The target is a carboxypeptidase regulatory-like domain-containing protein from Pseudomonadota.

Target sequence: MSTPKRPLFCALTVSALLLTPMSSMGESALTTQGSASASLQLRIIIPPVMRVMENSHPQLLDTSVGGEASAEQRLVVQSNMKRGFCVSLRRAAPQLGAWDLQTTPQSGVQLSALPDGYRVCGTRPGHYTLVLQHRFAISERHIEALRWPVQTDISAI

Starting nanobody (VHH), numbered sequentially along its chain: EVQLLESGGGEVQPGGSLRLSCAASGFTVSNNWMSWYRQAPGKQREWVSYISREGETGYAESVKGRFTISRDNAKNTLYLQMSSLRAEDTAVYYCAKAVWDPALASGGRFPYVWGQGTLVTVKP

Predicted complex (target, then binder):
């Protein structure tokens, strides 16, 4: 019947609710004097938020200088997830060789390698600015501009 | 202070071999992306080879099968073994360490720290 999520404003269920917020207890007792009272345990439910606010990077990786290419990706993530979040960075261009990724050390952020990429995790709620420095090996015979070769996905822990 | 010192260049006949060395100080070679570049007279500097932190290697098409990049962690030294040398391999060869400082990036690209170079001459 009810959804697993509740409105941000306390939707307390009350028998005679006429407003969006509702009390979960029965009807409020209203009297002509202030002697009647109802104890409400107000429970504030904040919707989960895990959002990539910015993912800026070149649209094309410049591969015209043979051997190697480098580029910067800036990720801004807003999360209130108690257990944290992870951003997966996966190779989307199988013709590229070695991939080296670094980031400025930041409290509560861990970078780990995966078989096909990298994972950057934030371990607590917050606003995160992740500056990712990429270096890729490329072949000198590769003369076409390469579409941005990093697939970026976010998930809750 | 990061320093790179190339050695092992010299004159060689076509078909000959040389091994270049790059002694590194101020950092650990095996913890870094390392490359060799070369610059022939009157030409732009061109990439020759890389070795990644994990030991993956790659080569320019013009040197594949003739050159081998390697490193010796105990000596903190990068090598370029060159064989079947040709006149067009004549150049100053440079050892290079990748830089990751965002303040040094230009156009979204990160530069290298370079050594002084070592001259390889393949006599015609």
């Amino acid at each position: 019947m009810s959804t697993p999520k509740r409105p941000l404003f306390c939707a307390l269920t009350v028998s005679a609710l006429l407003l969006t917020p509702m009390s979960s207890m029965g009807e409020s007792a209203l009297t002509t004097q202030g002697s009647a009272s109802a104890s409400l345990q107000l429970r504030i439910i904040i919707p989960p938020v895990m959002r990539v606010m910015e993912n800026s990077h070149p649209q094309l990786l410049d591969t015209s200088v043979g051997g190697e290419a480098s580029a910067e990706q800036r990720l801004v993530v807003q999360s209130n997830m108690k257990r944290g979040f992870c951003v997966s960075l996966r190779r989307a261009a199988p013709q590229l060789g070695a991939w080296d990724l670094q980031t400025t050390p930041q409290s509560g952020v861990q970078l780990s390698a995966l078989p096909d990429g990298y994972r950057v995790c934030g371990t607590r709620p917050g606003h995160y600015t992740l500056v990712l420095q990429h270096r890729f090996a490329i072949s000198e015979r590769h003369i076409e501009a390469l579409r941005w070769p990093v697939q970026t996905d976010i998930s809750a822990i | 202070e990061v320093q790179l010192l190339e050695s092992g260049g010299g004159e060689v006949q076509p078909g000959g071999s040389l091994r270049l060395s790059c002694a590194a100080s101020g950092f650990t070679v095996s913890n870094n992306w390392m490359s060799w570049y070369r610059q022939a007279p009157g030409k732009q500097r061109e990439w020759v080879s890389y070795i990644s932190r994990e030991g993956e290697t790659g080569y320019a098409e013009s040197v594949k099968g003739r050159f081998t990049i390697s490193r010796d962690n105990a000596k903190n030294t990068l090598y370029l073994q060159m064989s079947s040398l040709r006149a067009e391999d004549t150049a100053v060869y440079y050892c290079a360490k990748a830089v990751w400082d965002p303040a040094l990036a230009s156009g979204g690209r990160f530069p290298y720290v370079w050594g002084q170079g070592t001259l390889v001459t393949v006599k015609p």

All structures and binding effects described here are computed, and none has been measured.

## Mutant 1: Y112D

The CDR3 mutation Y112D is predicted to bind worse than the starting design, which serves as the template. Binder Tyr112 hydrogen-bonds to target Glu68 and Arg135. Aspartate is much shorter and would bring a negative charge near Glu68. That is a likely cause, although the mutant has no reliable pose in which to check it.

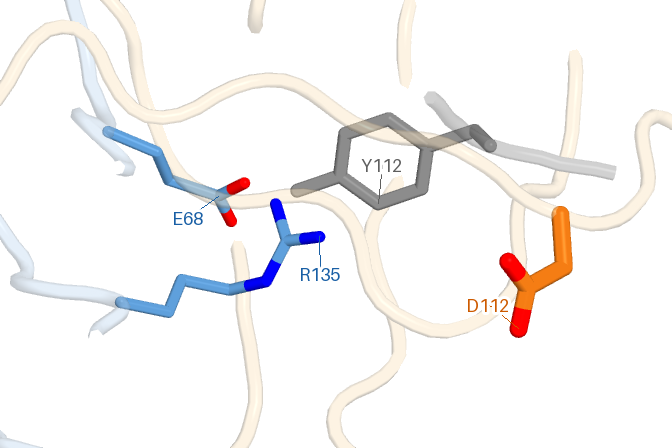
Y112D overlaid on the template's pose, with the old side chain in gray, the new one in orange, and target Glu68 and Arg135 in blue. Here and below, any dashes link polar atoms that lie close in one sampled model; the text follows the consensus of the predictions, so the two can differ.

## Mutant 2: Y112N

With Y112N, computed binding also goes down, and the template stays. The binder again cannot be placed with confidence. Asparagine is neutral, so charge repulsion cannot explain both results. More likely, neither short side chain reaches target Glu68 and Arg135 as the tyrosine does.

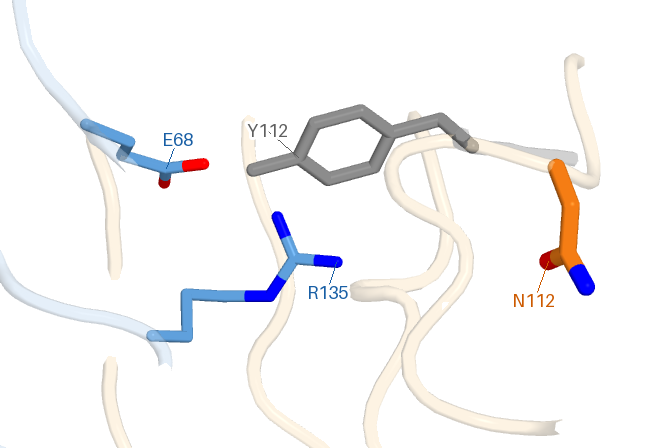
Y112N overlaid on the template's pose, beside target Glu68 and Arg135.

## Mutant 3: W100S

W100S, also in CDR3, is predicted to bind better and becomes the template. Binder Trp100 lies against target Gln102 and Gln133, whereas serine only grazes Gln102. The pose shifts: binder Arg109 gains a backbone hydrogen bond to target Ser70, and binder Phe110 loses contact with Gln133. A large side chain can touch the target without helping, and removing this one may let the binder settle more comfortably.

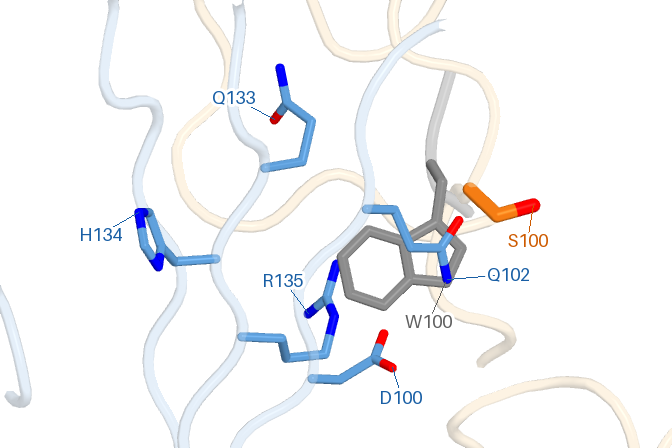
W100S with target Asp100, Gln102, Gln133, His134 and Arg135.

## Mutant 4: A105P and Y112N

Combining A105P with Y112N greatly reduces predicted binding, and neither is kept. In the template, binder Ala105 has no stable target contact, while Tyr112 hydrogen-bonds to target Glu68 and Arg135 and rests against the latter. The mutant's pose is uncertain. Y112N is the natural suspect, given its earlier result, but proline may also restrict the shape of CDR3.

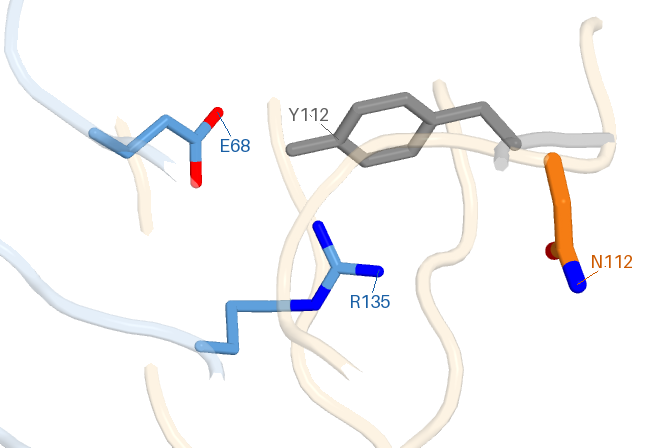
Y112N from the double mutant, overlaid on the template's pose near target Glu68 and Arg135.

## Mutant 5: Y112D

Y112D, now made in the Ser100 template, is strongly disfavored by the calculation. No dependable pose emerges once the tyrosine's contacts with target Glu68 and Arg135 are removed. The preference for binder Tyr112 thus survives the shift in pose, and it stays.

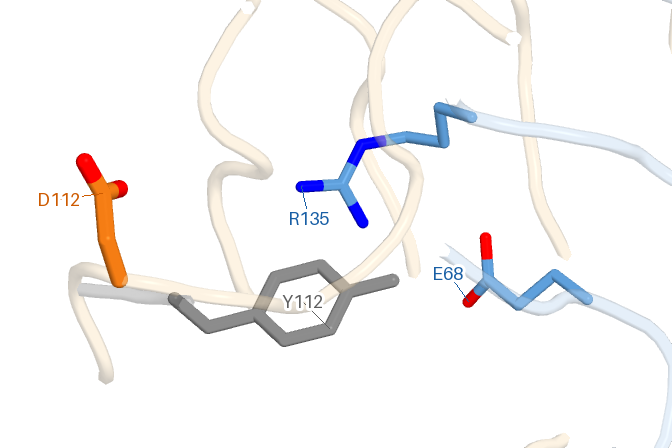
Y112D overlaid on the Ser100 template's pose, with target Glu68 and Arg135.

## Mutant 6: E54R

Computed binding goes up with the CDR2 mutation E54R, which is carried forward. Binder Glu54 has no lasting contact, while arginine lightly brushes target Trp99, Ala113 and Tyr118. These contacts are slim, so reversing the charge near target Asp100 may be part of the benefit.

CDR3 adjusts too. Binder Val99 gains a backbone hydrogen bond to target Arg135, and binder Phe110 meets target Glu72 and Gln133. In exchange, binder Arg109 loses its bond to Ser70, and Tyr112 no longer rests against Arg135.

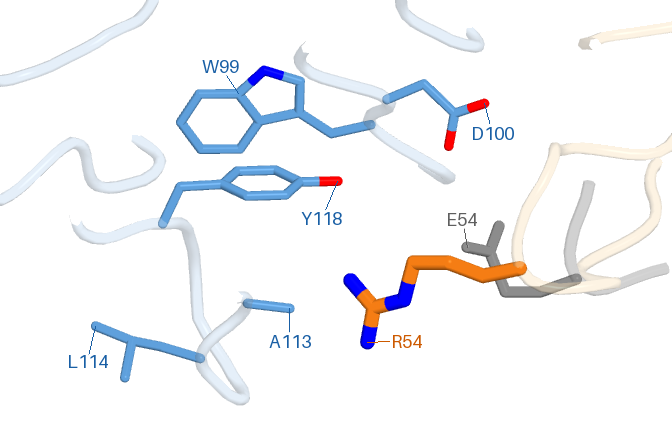
E54R with target Trp99, Asp100, Ala113, Leu114 and Tyr118.

## Mutant 7: W33D

The CDR1 mutant W33D is far less likely to bind, by the model, and is set aside. Binder Trp33 hydrogen-bonds to target Glu68 and presses against it, as well as Ala98, Asp100, Arg135, Phe136 and Ala137. The mutant gives no trustworthy pose. Aspartate probably costs twice, by removing a broad aromatic surface and by placing an acid near two target acids.

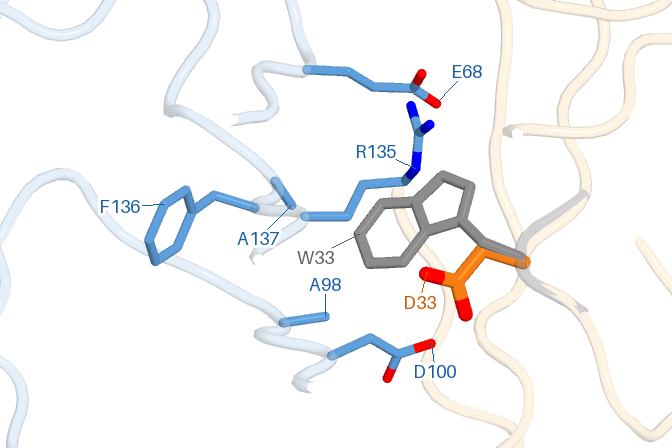
W33D overlaid on the template's pose, among target Glu68, Ala98, Asp100, Arg135, Phe136 and Ala137.

## Mutant 8: S35H and R54W

Predicted binding is sharply reduced by S35H together with R54W, so the template stands. Binder Ser35 hydrogen-bonds to target Glu68, while binder Arg54 makes only glancing contacts. Both are replaced by rings, and the pose becomes unreliable. Histidine may crowd Glu68, or tryptophan may be a poor substitute for a flexible positive side chain. This pair cannot separate the two effects.

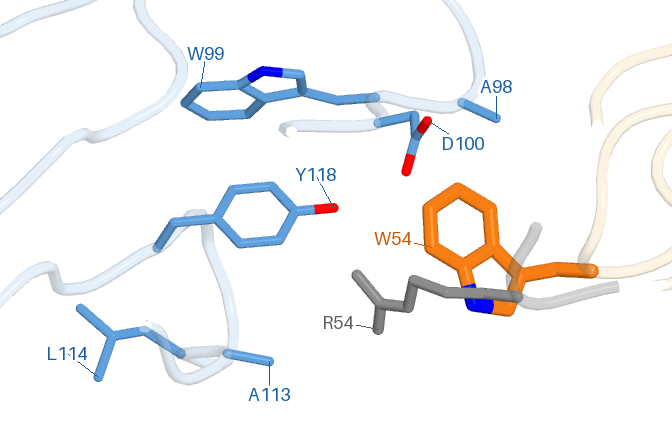
R54W with target Ala98, Trp99, Asp100, Ala113, Leu114 and Tyr118.

## Mutant 9: S35A and Y112K

The mutant carrying S35A and Y112K is predicted to bind far worse and is dropped. Binder Ser35 and Tyr112 both hydrogen-bond to target Glu68, and alanine has no hydroxyl to continue that role. Lysine might seem a good partner for Glu68, but it would also approach the positive target Arg135. With no firm pose and two mutations at once, the blame cannot be divided.

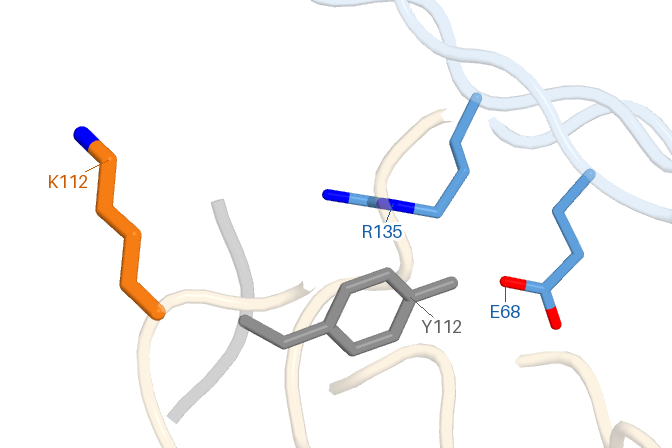
Y112K overlaid on the template's pose, beside target Glu68 and Arg135.

## Mutant 10: Y50A and F110Y

Y50A in CDR2 and F110Y in CDR3 together improve predicted binding, and both enter the template. Binder Tyr50 lies against target Ala98 and Ala137, whereas alanine only just reaches Glu68 and Ala137. Binder Phe110 has a backbone hydrogen bond to target Ser70 and touches Glu72 and Gln133, while Tyr110 rests against Ser70, Gln133 and Arg135.

Elsewhere, binder Trp33 now meets target Trp99, binder Trp47 meets target Ala137, and binder Arg53 hydrogen-bonds to the backbone of target Leu101. Binder Pro102 loses contact with target Val131. A smaller residue 50 may let its neighbors close in, though this mutant alone cannot say which mutation helps.

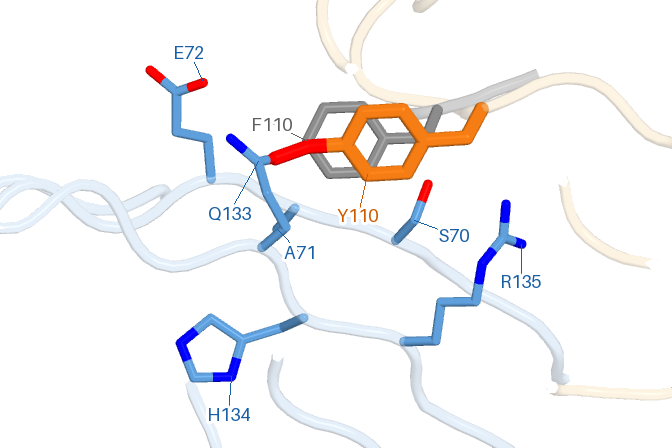
F110Y with target Ser70, Ala71, Glu72, Gln133, His134 and Arg135.

## Mutant 11: R54K

R54K leaves predicted binding essentially unchanged, and arginine is retained. In this template, binder Arg54 hydrogen-bonds to the backbone of target Leu114 and Gly117 and leans on Tyr118. Lysine keeps only the Tyr118 contact, and binder Trp33 loses its packing against target Glu68. A long, positive side chain therefore seems to matter more than those particular hydrogen bonds.

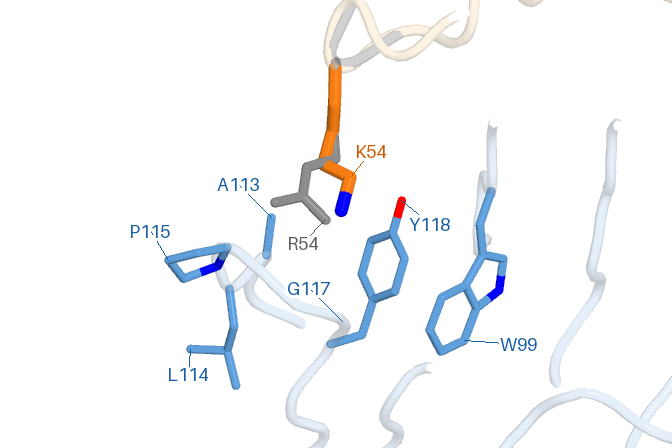
R54K with target Trp99, Ala113, Leu114, Pro115, Gly117 and Tyr118.

## Mutant 12: Y110F

The reversion Y110F is predicted to bind about as well as the template, which keeps Tyr110. Phenylalanine still contacts target Ser70 and Arg135 but not Gln133, and binder Arg109 picks up a backbone hydrogen bond to Ser70. This mutant separates the earlier pair: since the hydroxyl at position 110 makes little difference, Y50A probably accounts for that gain.

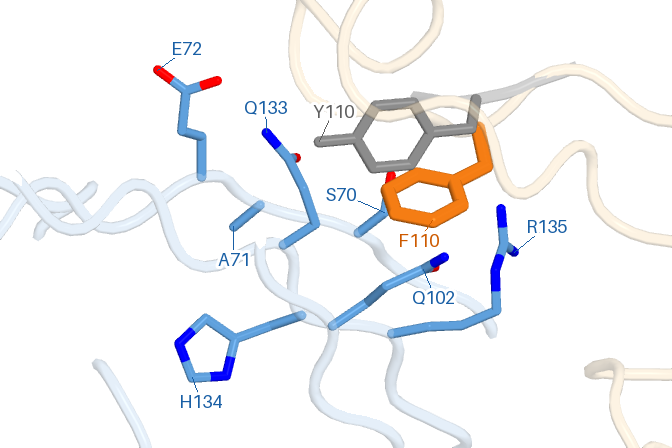
Y110F with target residues including Ser70, Glu72, Gln133 and Arg135.

## Mutant 13: R109Y

Computed binding holds roughly steady with R109Y, which is not adopted. Binder Arg109 forms a salt bridge with target Asp62 and hydrogen-bonds to its backbone. Tyrosine merely skims target Ser70, and binder Val99 loses its backbone bond to target Arg135. These losses would suggest a penalty, so the contacts do not explain the result. The salt bridge may be worth little, as is common where water competes for the charges.

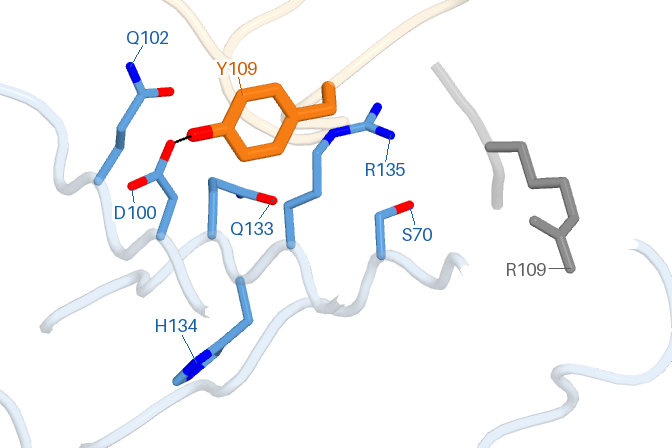
R109Y with the template overlaid on the mutant's pose, near target residues including Ser70, Gln133 and Arg135.

## Mutant 14: S52K and R54Y

The calculation strongly disfavors S52K combined with R54Y, and both are discarded. Binder Ser52 sits just within reach of target Ala98, Trp99 and Asp100, where lysine may be too long to fit. Tyrosine at position 54 removes the charged group that bonds to the backbone of target Leu114 and Gly117. Either could be responsible, and the mutant's pose is too uncertain to tell.

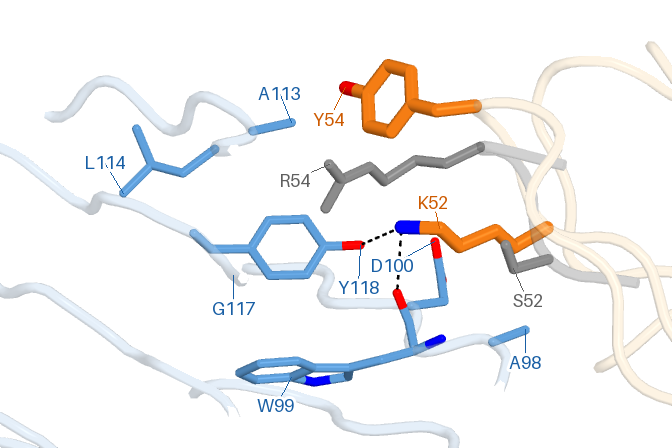
S52K and R54Y with target Ala98, Trp99, Asp100, Ala113, Leu114, Gly117 and Tyr118.

## Mutant 15: T57I

Predicted binding is about the same with the CDR2 mutation T57I, so the template remains. Binder Thr57 makes only faint contact with target Gly97 and Ala98, and isoleucine does likewise. The added hydrophobic surface apparently finds little to cover.

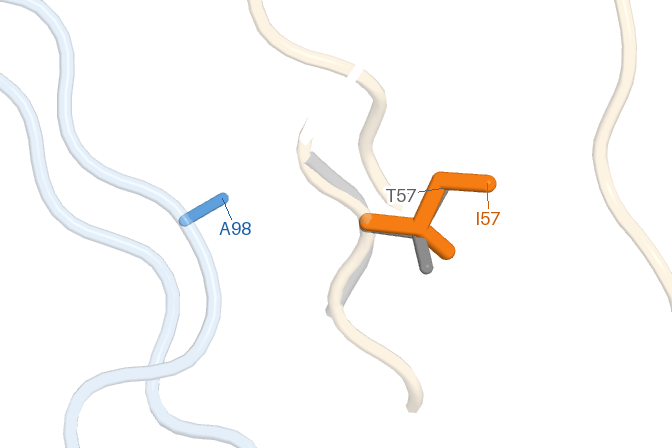
T57I beside target Ala98.

## Mutant 16: T57V

T57V is neither favored nor disfavored by the calculation, and threonine stays. Valine has nearly the same shape, with a methyl in place of the hydroxyl, and keeps the marginal contact with target Gly97 and Ala98. Both mutants at this position suggest that the hydroxyl contributes little.

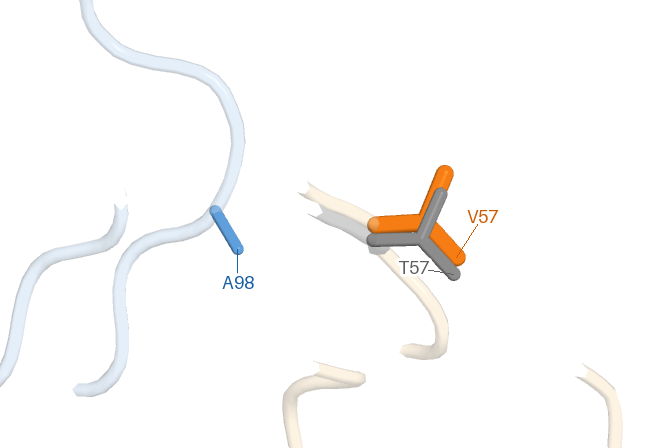
T57V beside target Ala98.

## Mutant 17: A50H

With A50H, computed binding goes down steeply, and alanine is kept. Binder Ala50 only grazes target Glu68 and Ala137, while histidine presses against Ala98, as tyrosine does in the starting design. Binder Trp33 loses target Trp99, binder Trp47 loses target Gly67 and Ala137, and binder Glu56 comes close to the like-charged target Asp100. A new backbone hydrogen bond between binder Gly108 and target Ser70 does not compensate. A ring at position 50 appears to keep the two tryptophans from seating fully.

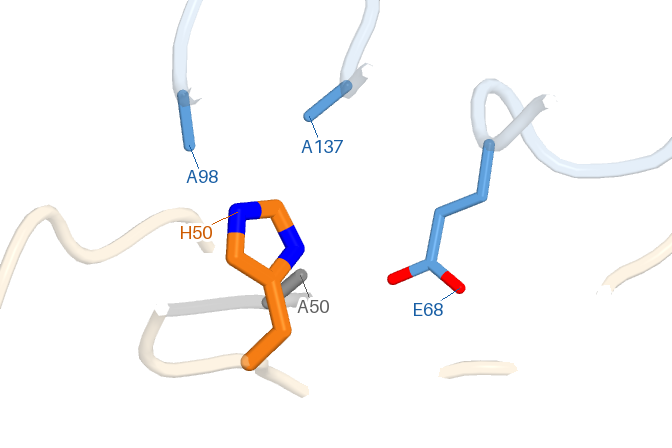
A50H with target Glu68, Ala98 and Ala137.

## The final design and what the target wants

The best design is mutant 10, which carries Y50A, E54R, W100S and F110Y. It is predicted to bind far better than the start, and its interface is modelled with confidence.

Final sequence: EVQLLESGGGEVQPGGSLRLSCAASGFTVSNNWMSWYRQAPGKQREWVSAISRRGETGYAESVKGRFTISRDNAKNTLYLQMSSLRAEDTAVYYCAKAVSDPALASGGRYPYVWGQGTLVTVKP

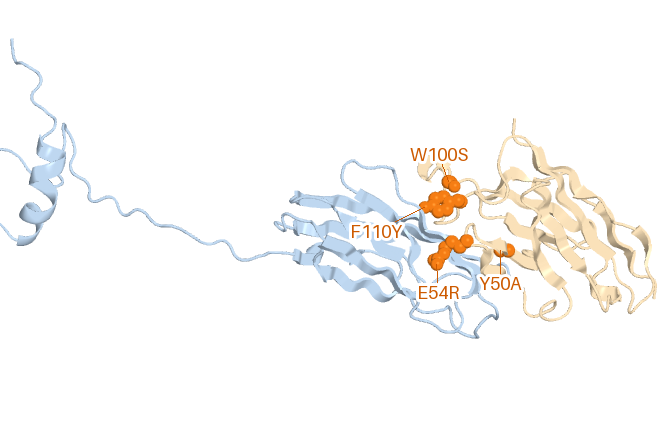
The final complex, with the target in pale blue, the binder in pale orange and the side chains that differ from the start as orange spheres.

The predictions favor a binder built around target Glu68 and Arg135. Binder Trp33, Ser35, Tyr37, Trp47 and Tyr112 all hydrogen-bond to Glu68, so two framework residues work alongside the loops. Binder Trp33, Ala98 and Tyr110 lie against Arg135, and Val99 bonds to it through the backbone. The evidence is clearest for Trp33 and Tyr112, large aromatic side chains that can also donate a hydrogen bond. Ser35 is only ever mutated in pairs, so its own importance is less certain.

Around this core, the calculation favors small residues at binder positions 50 and 100, and arginine or lysine at 54, next to the salt bridge from binder Arg53 to target Asp100. It accepts phenylalanine or tyrosine at 110, arginine or tyrosine at 109, and threonine, valine or isoleucine at 57. It disfavors aspartate at 33, short polar residues at 112 and rings at 50. Larger residues at 35 or 52 and aromatics at 54 also call for caution, though that evidence comes only from double mutants.